Mutating a minibinder against a DUF4488 protein

The surface covered by the binder was a stretch of beta strands and neighboring loops, where methionine, valine and aromatic side chains lay among polar and charged ones. It belonged to a DUF4488 domain-containing protein from Chitinophagaceae.

Target sequence: MKRLVIHGFLLLASVTYGYNAGAQKIKISAKNFEGMWQVSMQKNMLKGINGTNDKFTPPRNRDFKVFDANGNFMHFFYMNDRYVQLSRGKIKITSDSTYTEELDKHIGVPPSVKEGHVVFKFLDDDTFLMNWTLNGANGEEIYERVK

Starting design: MDYDELYSEAYDLFFKEFIKKKKFSSKEIKVFFKAQKLLEKAYKEGIGNKSEEEQREIIKKILEKAEK

A model of the two together, with the target as the first chain:
Amino acid sequence: MKRLVIHGFLLLASVTYGYNAGAQKIKISAKNFEGMWQVSMQKNMLKGINGTNDKFTPPRNRDFKVFDANGNFMHFFYMNDRYVQLSRGKIKITSDSTYTEELDKHIGVPPSVKEGHVVFKFLDDDTFLMNWTLNGANGEEIYERVK
Amino acid sequence: MDYDELYSEAYDLFFKEFIKKKKFSSKEIKVFFKAQKLLEKAYKEGIGNKSEEEQREIIKKILEKAEK
């Protein structure tokens, strides 16, 4: 029993060390995100929502995210002829595929919720896929740079 | 106007300016974030207690200052 645990731990450590050795230098930075982006496609993976959120569909409202070169962000959408700020804060890039959102404000969650989690993939310099998790909700969006 | 209305008013003006340019370079992004910081400061300094006419004028001046 003790030998199996040690062998399992060593195998896990070896795999983790090998994978981490190649990723010691993060290549993605806040500059990759700098600009204004709009959601082109979305799906919502919220539990209990019937039917429509299992596939990418165009967003019902125009949805924008803007970043500066330092990772500050604002998230807003356009509805009923007005722009509404959903959230703002700062991102912290944690790998070539992940960042956290440190929230200054988010109108969709209690003030005690201080961060969200994002998994991203750049498809090219002007397009990225986002999987977000915040306060027990999650979703997937494709962002395209506004030209 | 309350906080959310002030932001919506400012965003309407900001987005109109970005549409005119049809381009969002580092310069335009800096203007956008500078304007947001100036609006936050104005709110802390009591813009919400002013008349709507005064609020609109202050927002317009914030945009002009941010563009410089």

The 68-residue binder met this surface with two helices and the loop between them. All structures here were predicted, and every outcome was computed from their interfaces rather than measured. Each mutant was made from the best design so far and compared with it.

With serine 26 to lysine, in the second helix, binding was expected to stay about the same. The serine had hydrogen bonded to target Glu34, whereas the lysine only rested against it, with no salt bridge despite their opposite charges. Serine stayed.

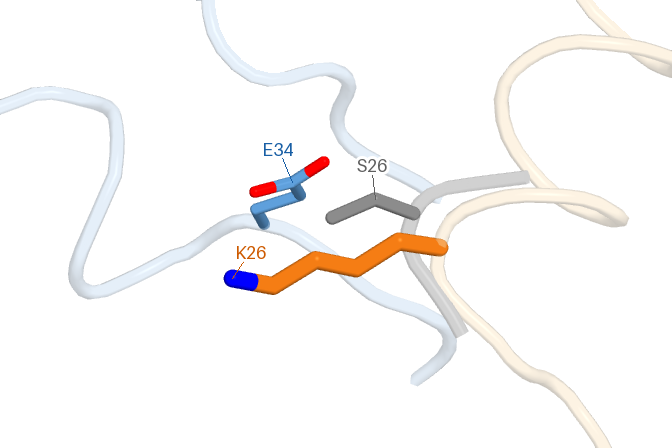
Serine 26 to lysine beside target Glu34, with the old side chain in gray, the new one in orange and the target in blue. These views use one predicted model apiece and draw its polar contacts as dashes; the discussion ignores those that don't recur across predictions.

Glutamine 36 to methionine, also in the second helix, gave what was expected to be a stronger binder. Both side chains lay against target Met74, but methionine replaced a polar amide with a flexible, nonpolar tip, probably a better partner for another methionine. Although some packing was lost elsewhere, this became the best design so far.

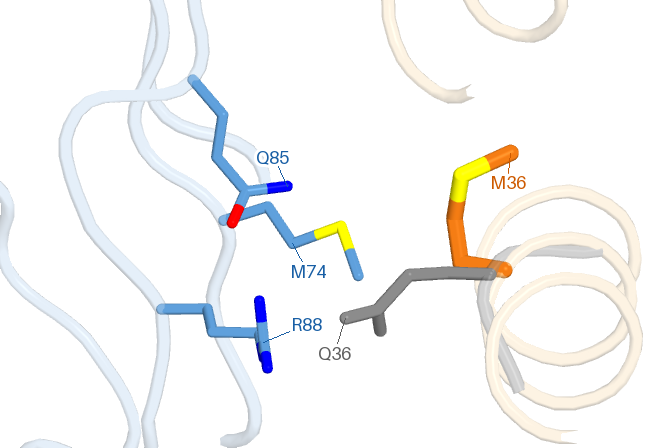
Glutamine 36 to methionine, with target Met74, Gln85 and Arg88.

The mutant combining phenylalanine 15 to tryptophan and phenylalanine 33 to tryptophan was expected to be a far weaker binder. From the first helix, Phe15 had touched target Met36, Phe76 and Tyr83; from the second, Phe33 had covered target Val66 to Asp68 and Asn72 to Met74. The mutant could not be placed reliably on the target. Either larger ring may have been too bulky, and both were discarded.

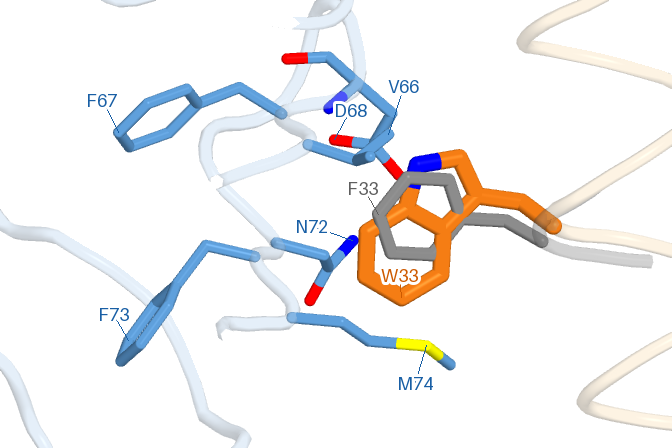
Phenylalanine 33 to tryptophan, with target Val66, Phe67, Asp68, Asn72, Phe73 and Met74.

Tyrosine 11 to tryptophan, made with lysine 22 to tyrosine, was expected to yield a much weaker binder. In the first helix, Tyr11 had packed against target Met74, Phe76, Tyr83 and Gln85, hydrogen bonding to the last. Tryptophan reached target Val66 but left Tyr83 and Gln85, and binder Tyr3 and Ser8 lost hydrogen bonds. Loop position 22 hardly met the target in either form. Crowding at position 11 was plausible but untested alone, and neither mutation was kept.

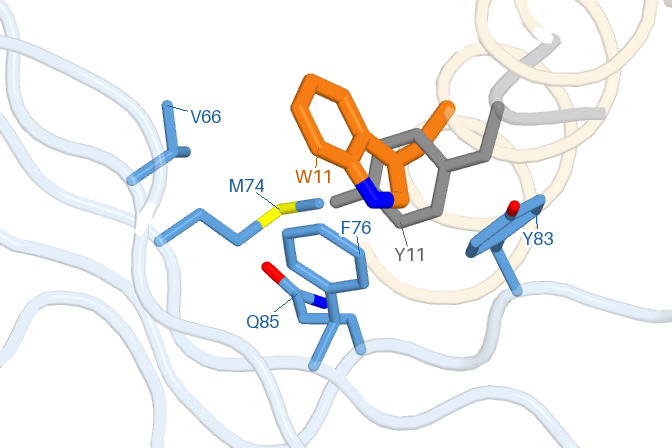
Tyrosine 11 to tryptophan, with target Val66, Met74, Phe76, Tyr83 and Gln85.

Changing phenylalanine 24 to tyrosine in the loop gave an expected weaker binder. The ring stayed on target Met36 and traded Val66 for Val146. The added hydroxyl found no hydrogen bond on the target, a likely cost in such nonpolar surroundings, so phenylalanine remained.

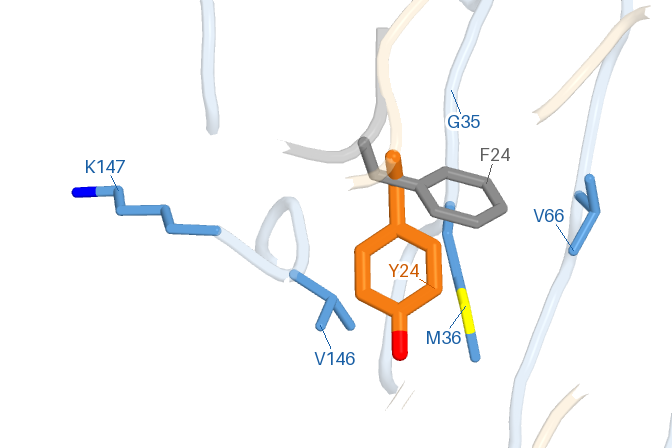
Phenylalanine 24 to tyrosine, with target Gly35, Met36, Val66, Val146 and Lys147.

Isoleucine 19 to glycine, together with methionine 36 to isoleucine, was expected to make a far weaker binder. The contacts did not explain this: loop position 19 had no lasting hold on the target before or after, and binder position 36 still touched target Met74. Glycine may have loosened the loop, or branched isoleucine may have fitted poorly. Both were dropped.

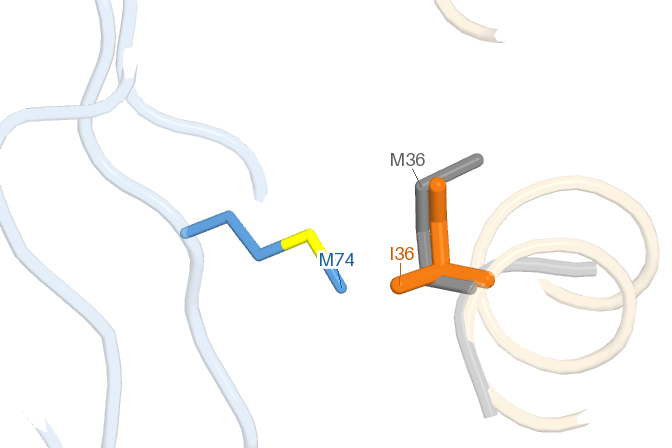
Methionine 36 to isoleucine, with target Met74.

Pairing phenylalanine 15 to methionine with phenylalanine 33 to leucine produced what was expected to be a much weaker binder. Met15 retained the old ring's partners and added target Phe64, but Leu33 lost target Val66, Phe67 and Phe73. The binder shifted, and its Tyr3 and Asp4 lost their links to target Arg88 and Lys105. A smaller side chain at 33 may have unsettled the fit, though either mutation could have contributed. The pair was set aside.

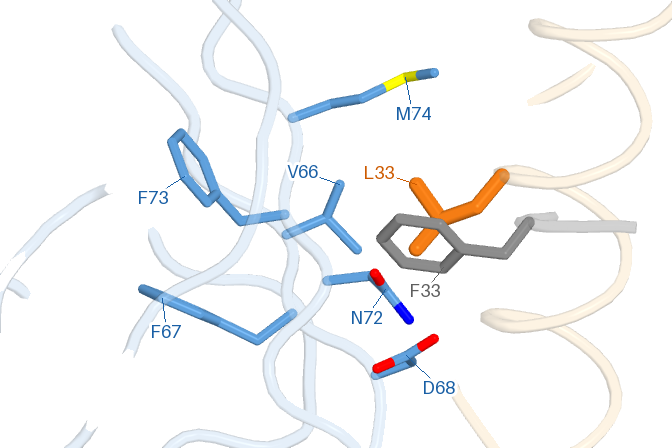
Phenylalanine 33 to leucine, with target Val66, Phe67, Asp68, Asn72, Phe73 and Met74.

With aspartate 4 to glutamine and tyrosine 11 to methionine, both in the first helix, the mutant was expected to be a stronger binder. Position 4 exchanged a salt bridge with target Lys105 for a hydrogen bond to the backbone of target Gln85. Met11 kept target Phe76 and Tyr83 but gave up Met74 and Gln85. Meanwhile, binder Tyr7 gained target Met74 and Phe76, and binder Tyr3 moved its hydrogen bond from target Arg88 to Gln85. The slimmer methionine may have made room for this repacking, but neither mutation could be credited alone. Both were carried forward.

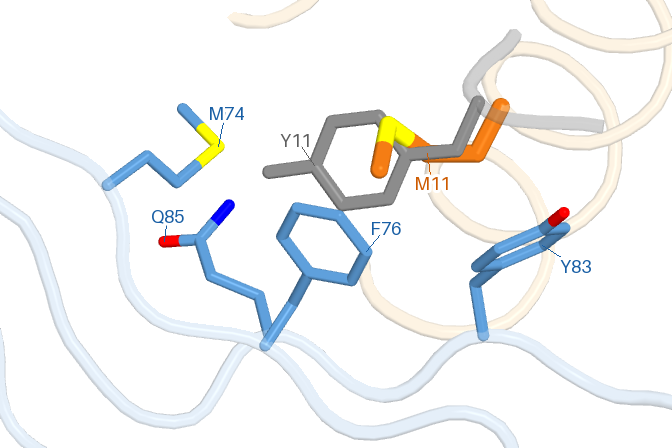
Tyrosine 11 to methionine, with target Met74, Phe76, Tyr83 and Gln85.

A weaker binder was expected from phenylalanine 24 to tyrosine combined with phenylalanine 33 to tyrosine. Tyr24 moved off target Gly35 and Val66 toward Val146 and Lys147. Tyr33 left target Phe67 but hydrogen bonded to the backbone at Val66 and Asn72 to Met74. Because Tyr24 had already fared poorly by itself, the effect of those new bonds remained unclear. Neither mutation was retained.

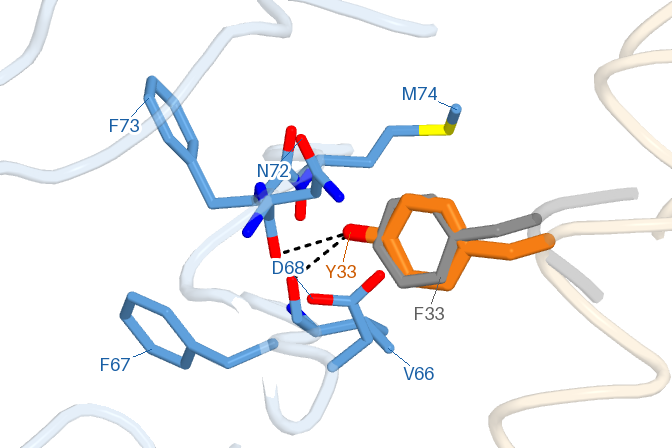
Phenylalanine 33 to tyrosine, with target Val66, Phe67, Asp68, Asn72, Phe73 and Met74.

On its own, phenylalanine 33 to leucine was expected to give a weaker binder. Leucine held target Asp68 and Asn72 but again missed Val66, Phe67 and Phe73, although binder Ile29 picked up Val66. This suggested that the site needed the reach of a flat ring as well as nonpolar character. Phe33 stayed.

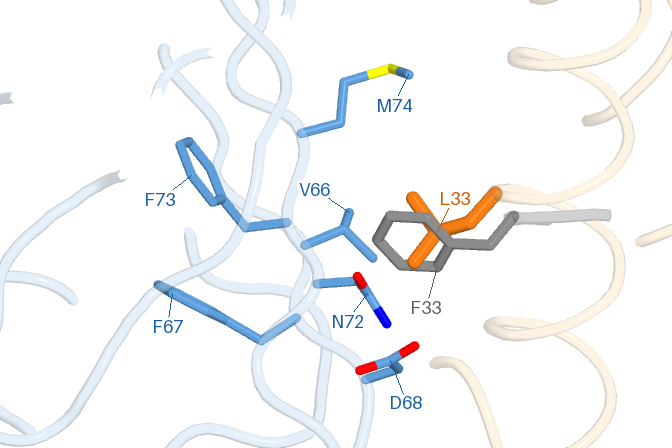
Phenylalanine 33 to leucine, with target Val66, Phe67, Asp68, Asn72, Phe73 and Met74.

Phenylalanine 24 to leucine was expected to bind about as well as the best design so far, and did not replace it. Leucine kept target Met36 while losing Gly35 and Val66, and binder Lys23 came to lie against target Lys147. Unlike position 33, this loop site apparently tolerated a smaller nonpolar side chain.

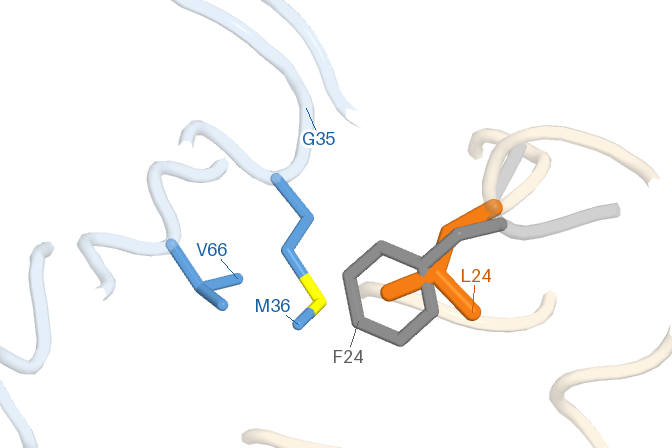
Phenylalanine 24 to leucine, with target Gly35, Met36 and Val66.

For phenylalanine 24 to tryptophan plus phenylalanine 32 to methionine, little change in binding was expected. Trp24 preserved contact with target Met36 and Val66, though not Gly35. In the second helix, Met32 kept target Val66 and Met74 and added Phe76, while binder Tyr7 lost some packing. Gains and losses may have balanced, and the pair was not adopted.

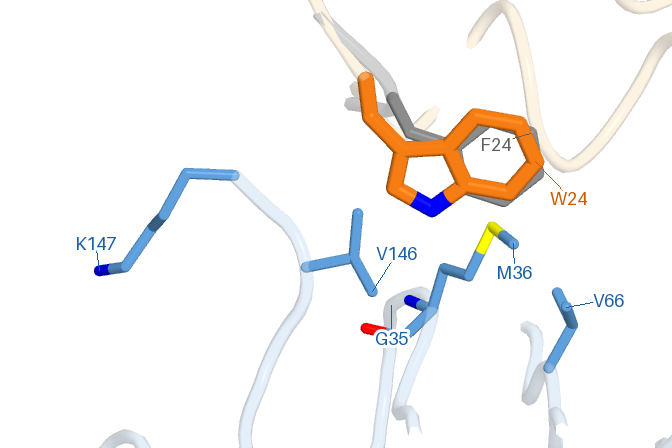
Phenylalanine 24 to tryptophan, with target Gly35, Met36, Val66, Val146 and Lys147.

Tyrosine 7 to phenylalanine, alongside isoleucine 19 to lysine, was expected to make a stronger binder. Either ring at position 7, in the first helix, covered target Met74, Phe76 and Tyr83 to Gln85. Position 19 stayed clear of the target, while binder Lys23 approached the like-charged target Arg145. These contacts offered no clear explanation. Removing a hydroxyl from a largely nonpolar patch may have helped, as may a lysine facing solvent. The mutant became the best design so far.

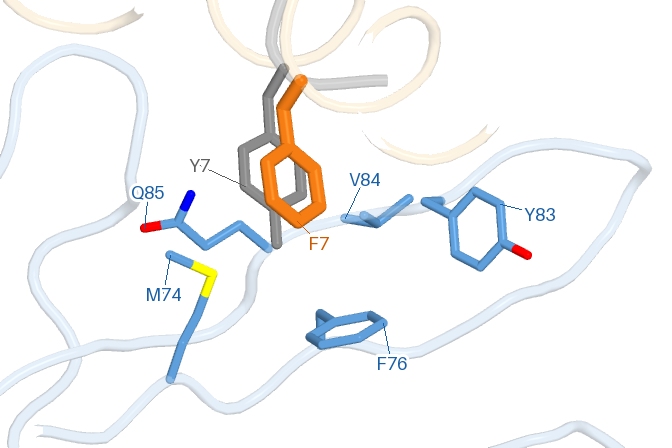
Tyrosine 7 to phenylalanine, with target Met74, Phe76, Tyr83, Val84 and Gln85.

Aspartate 12 to serine, in the first helix, left expected binding essentially unchanged. Aspartate had leaned on target Tyr83, which the shorter serine only grazed, so that contact probably mattered little. Aspartate was retained.

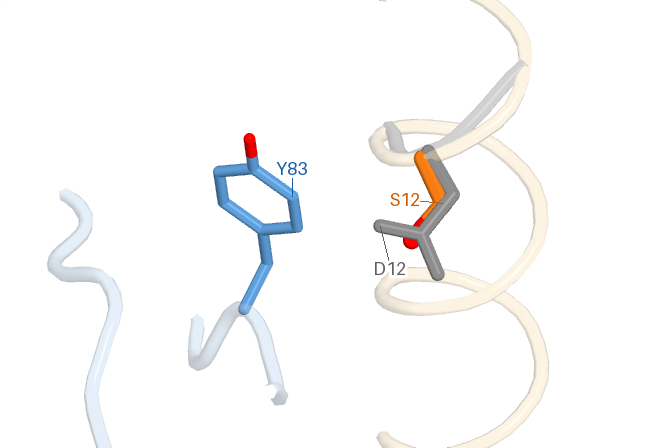
Aspartate 12 to serine, with target Tyr83.

The mutant carrying phenylalanine 24 to arginine and phenylalanine 32 to arginine was expected to be a far weaker binder. Arg24 left target Met36 and scarcely reached Val146. Arg32 held none of the old ring's partners, target Met36, Val66, Met74 and Phe76. The binder moved, and its Phe15 lost target Phe76 and Tyr83. Charged groups were probably too costly to bury on this nonpolar surface, and both mutations were rejected.

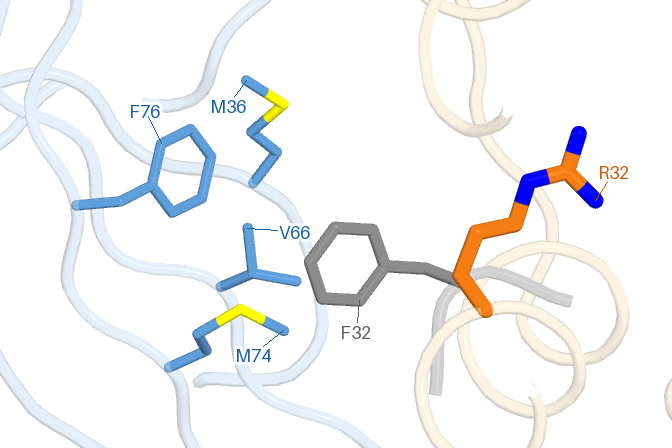
Phenylalanine 32 to arginine, with target Met36, Val66, Met74 and Phe76.

Phenylalanine 7 to glutamate gave what was expected to be a weaker binder. Glutamate hydrogen bonded to target Gln85 but surrendered the ring's broad packing. The binder shifted, and its Tyr3 and Gln4 lost their own bonds to that glutamine. The new polar contact apparently could not replace the nonpolar coverage, so Phe7 remained.

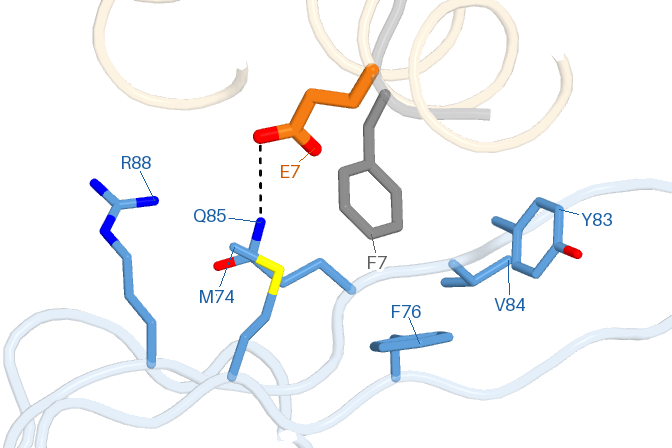
Phenylalanine 7 to glutamate, with target Met74, Phe76, Tyr83, Val84, Gln85 and Arg88.

The best design overall carried aspartate 4 to glutamine, tyrosine 7 to phenylalanine, tyrosine 11 to methionine, isoleucine 19 to lysine and glutamine 36 to methionine. It had a confidently predicted interface and was expected to be a far stronger binder than the starting design.

Final design: MDYQELFSEAMDLFFKEFKKKKKFSSKEIKVFFKAMKLLEKAYKEGIGNKSEEEQREIIKKILEKAEK

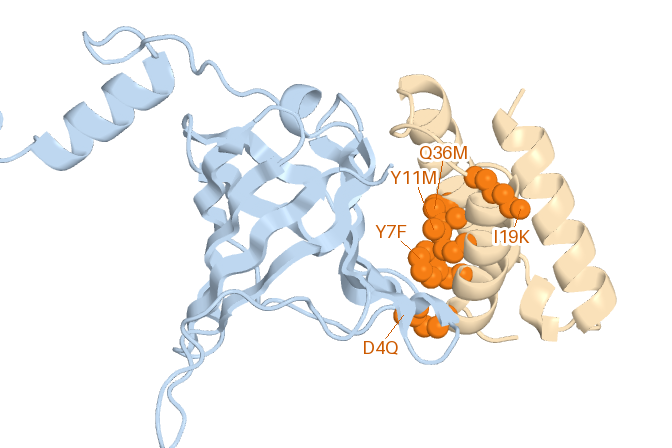
The final complex, with the target in pale blue, the binder in pale orange and side chains that differ from the start as orange spheres.

The predictions favored nonpolar cover over target Met36, Val66, Met74, Phe76 and Tyr83. On the binder, that meant phenylalanine at 7 and 33, methionine at 36, and methionine at 11 when paired with glutamine at 4. Phenylalanine at 15 and 32 completed the patch, although neither was varied alone, and position 24 accepted phenylalanine or leucine. Around the rim, binder Tyr3, Gln4, Ser8 and Glu40 made polar links to target Gln85, Tyr83 and Arg88, while positions 12 and 26 tolerated the changes tried. The predictions argued against charged residues at 7 or at 24 and 32 together, tyrosine at 24 and leucine at 33, and, less certainly because they came with other mutations, tryptophan at 11, 15 or 33.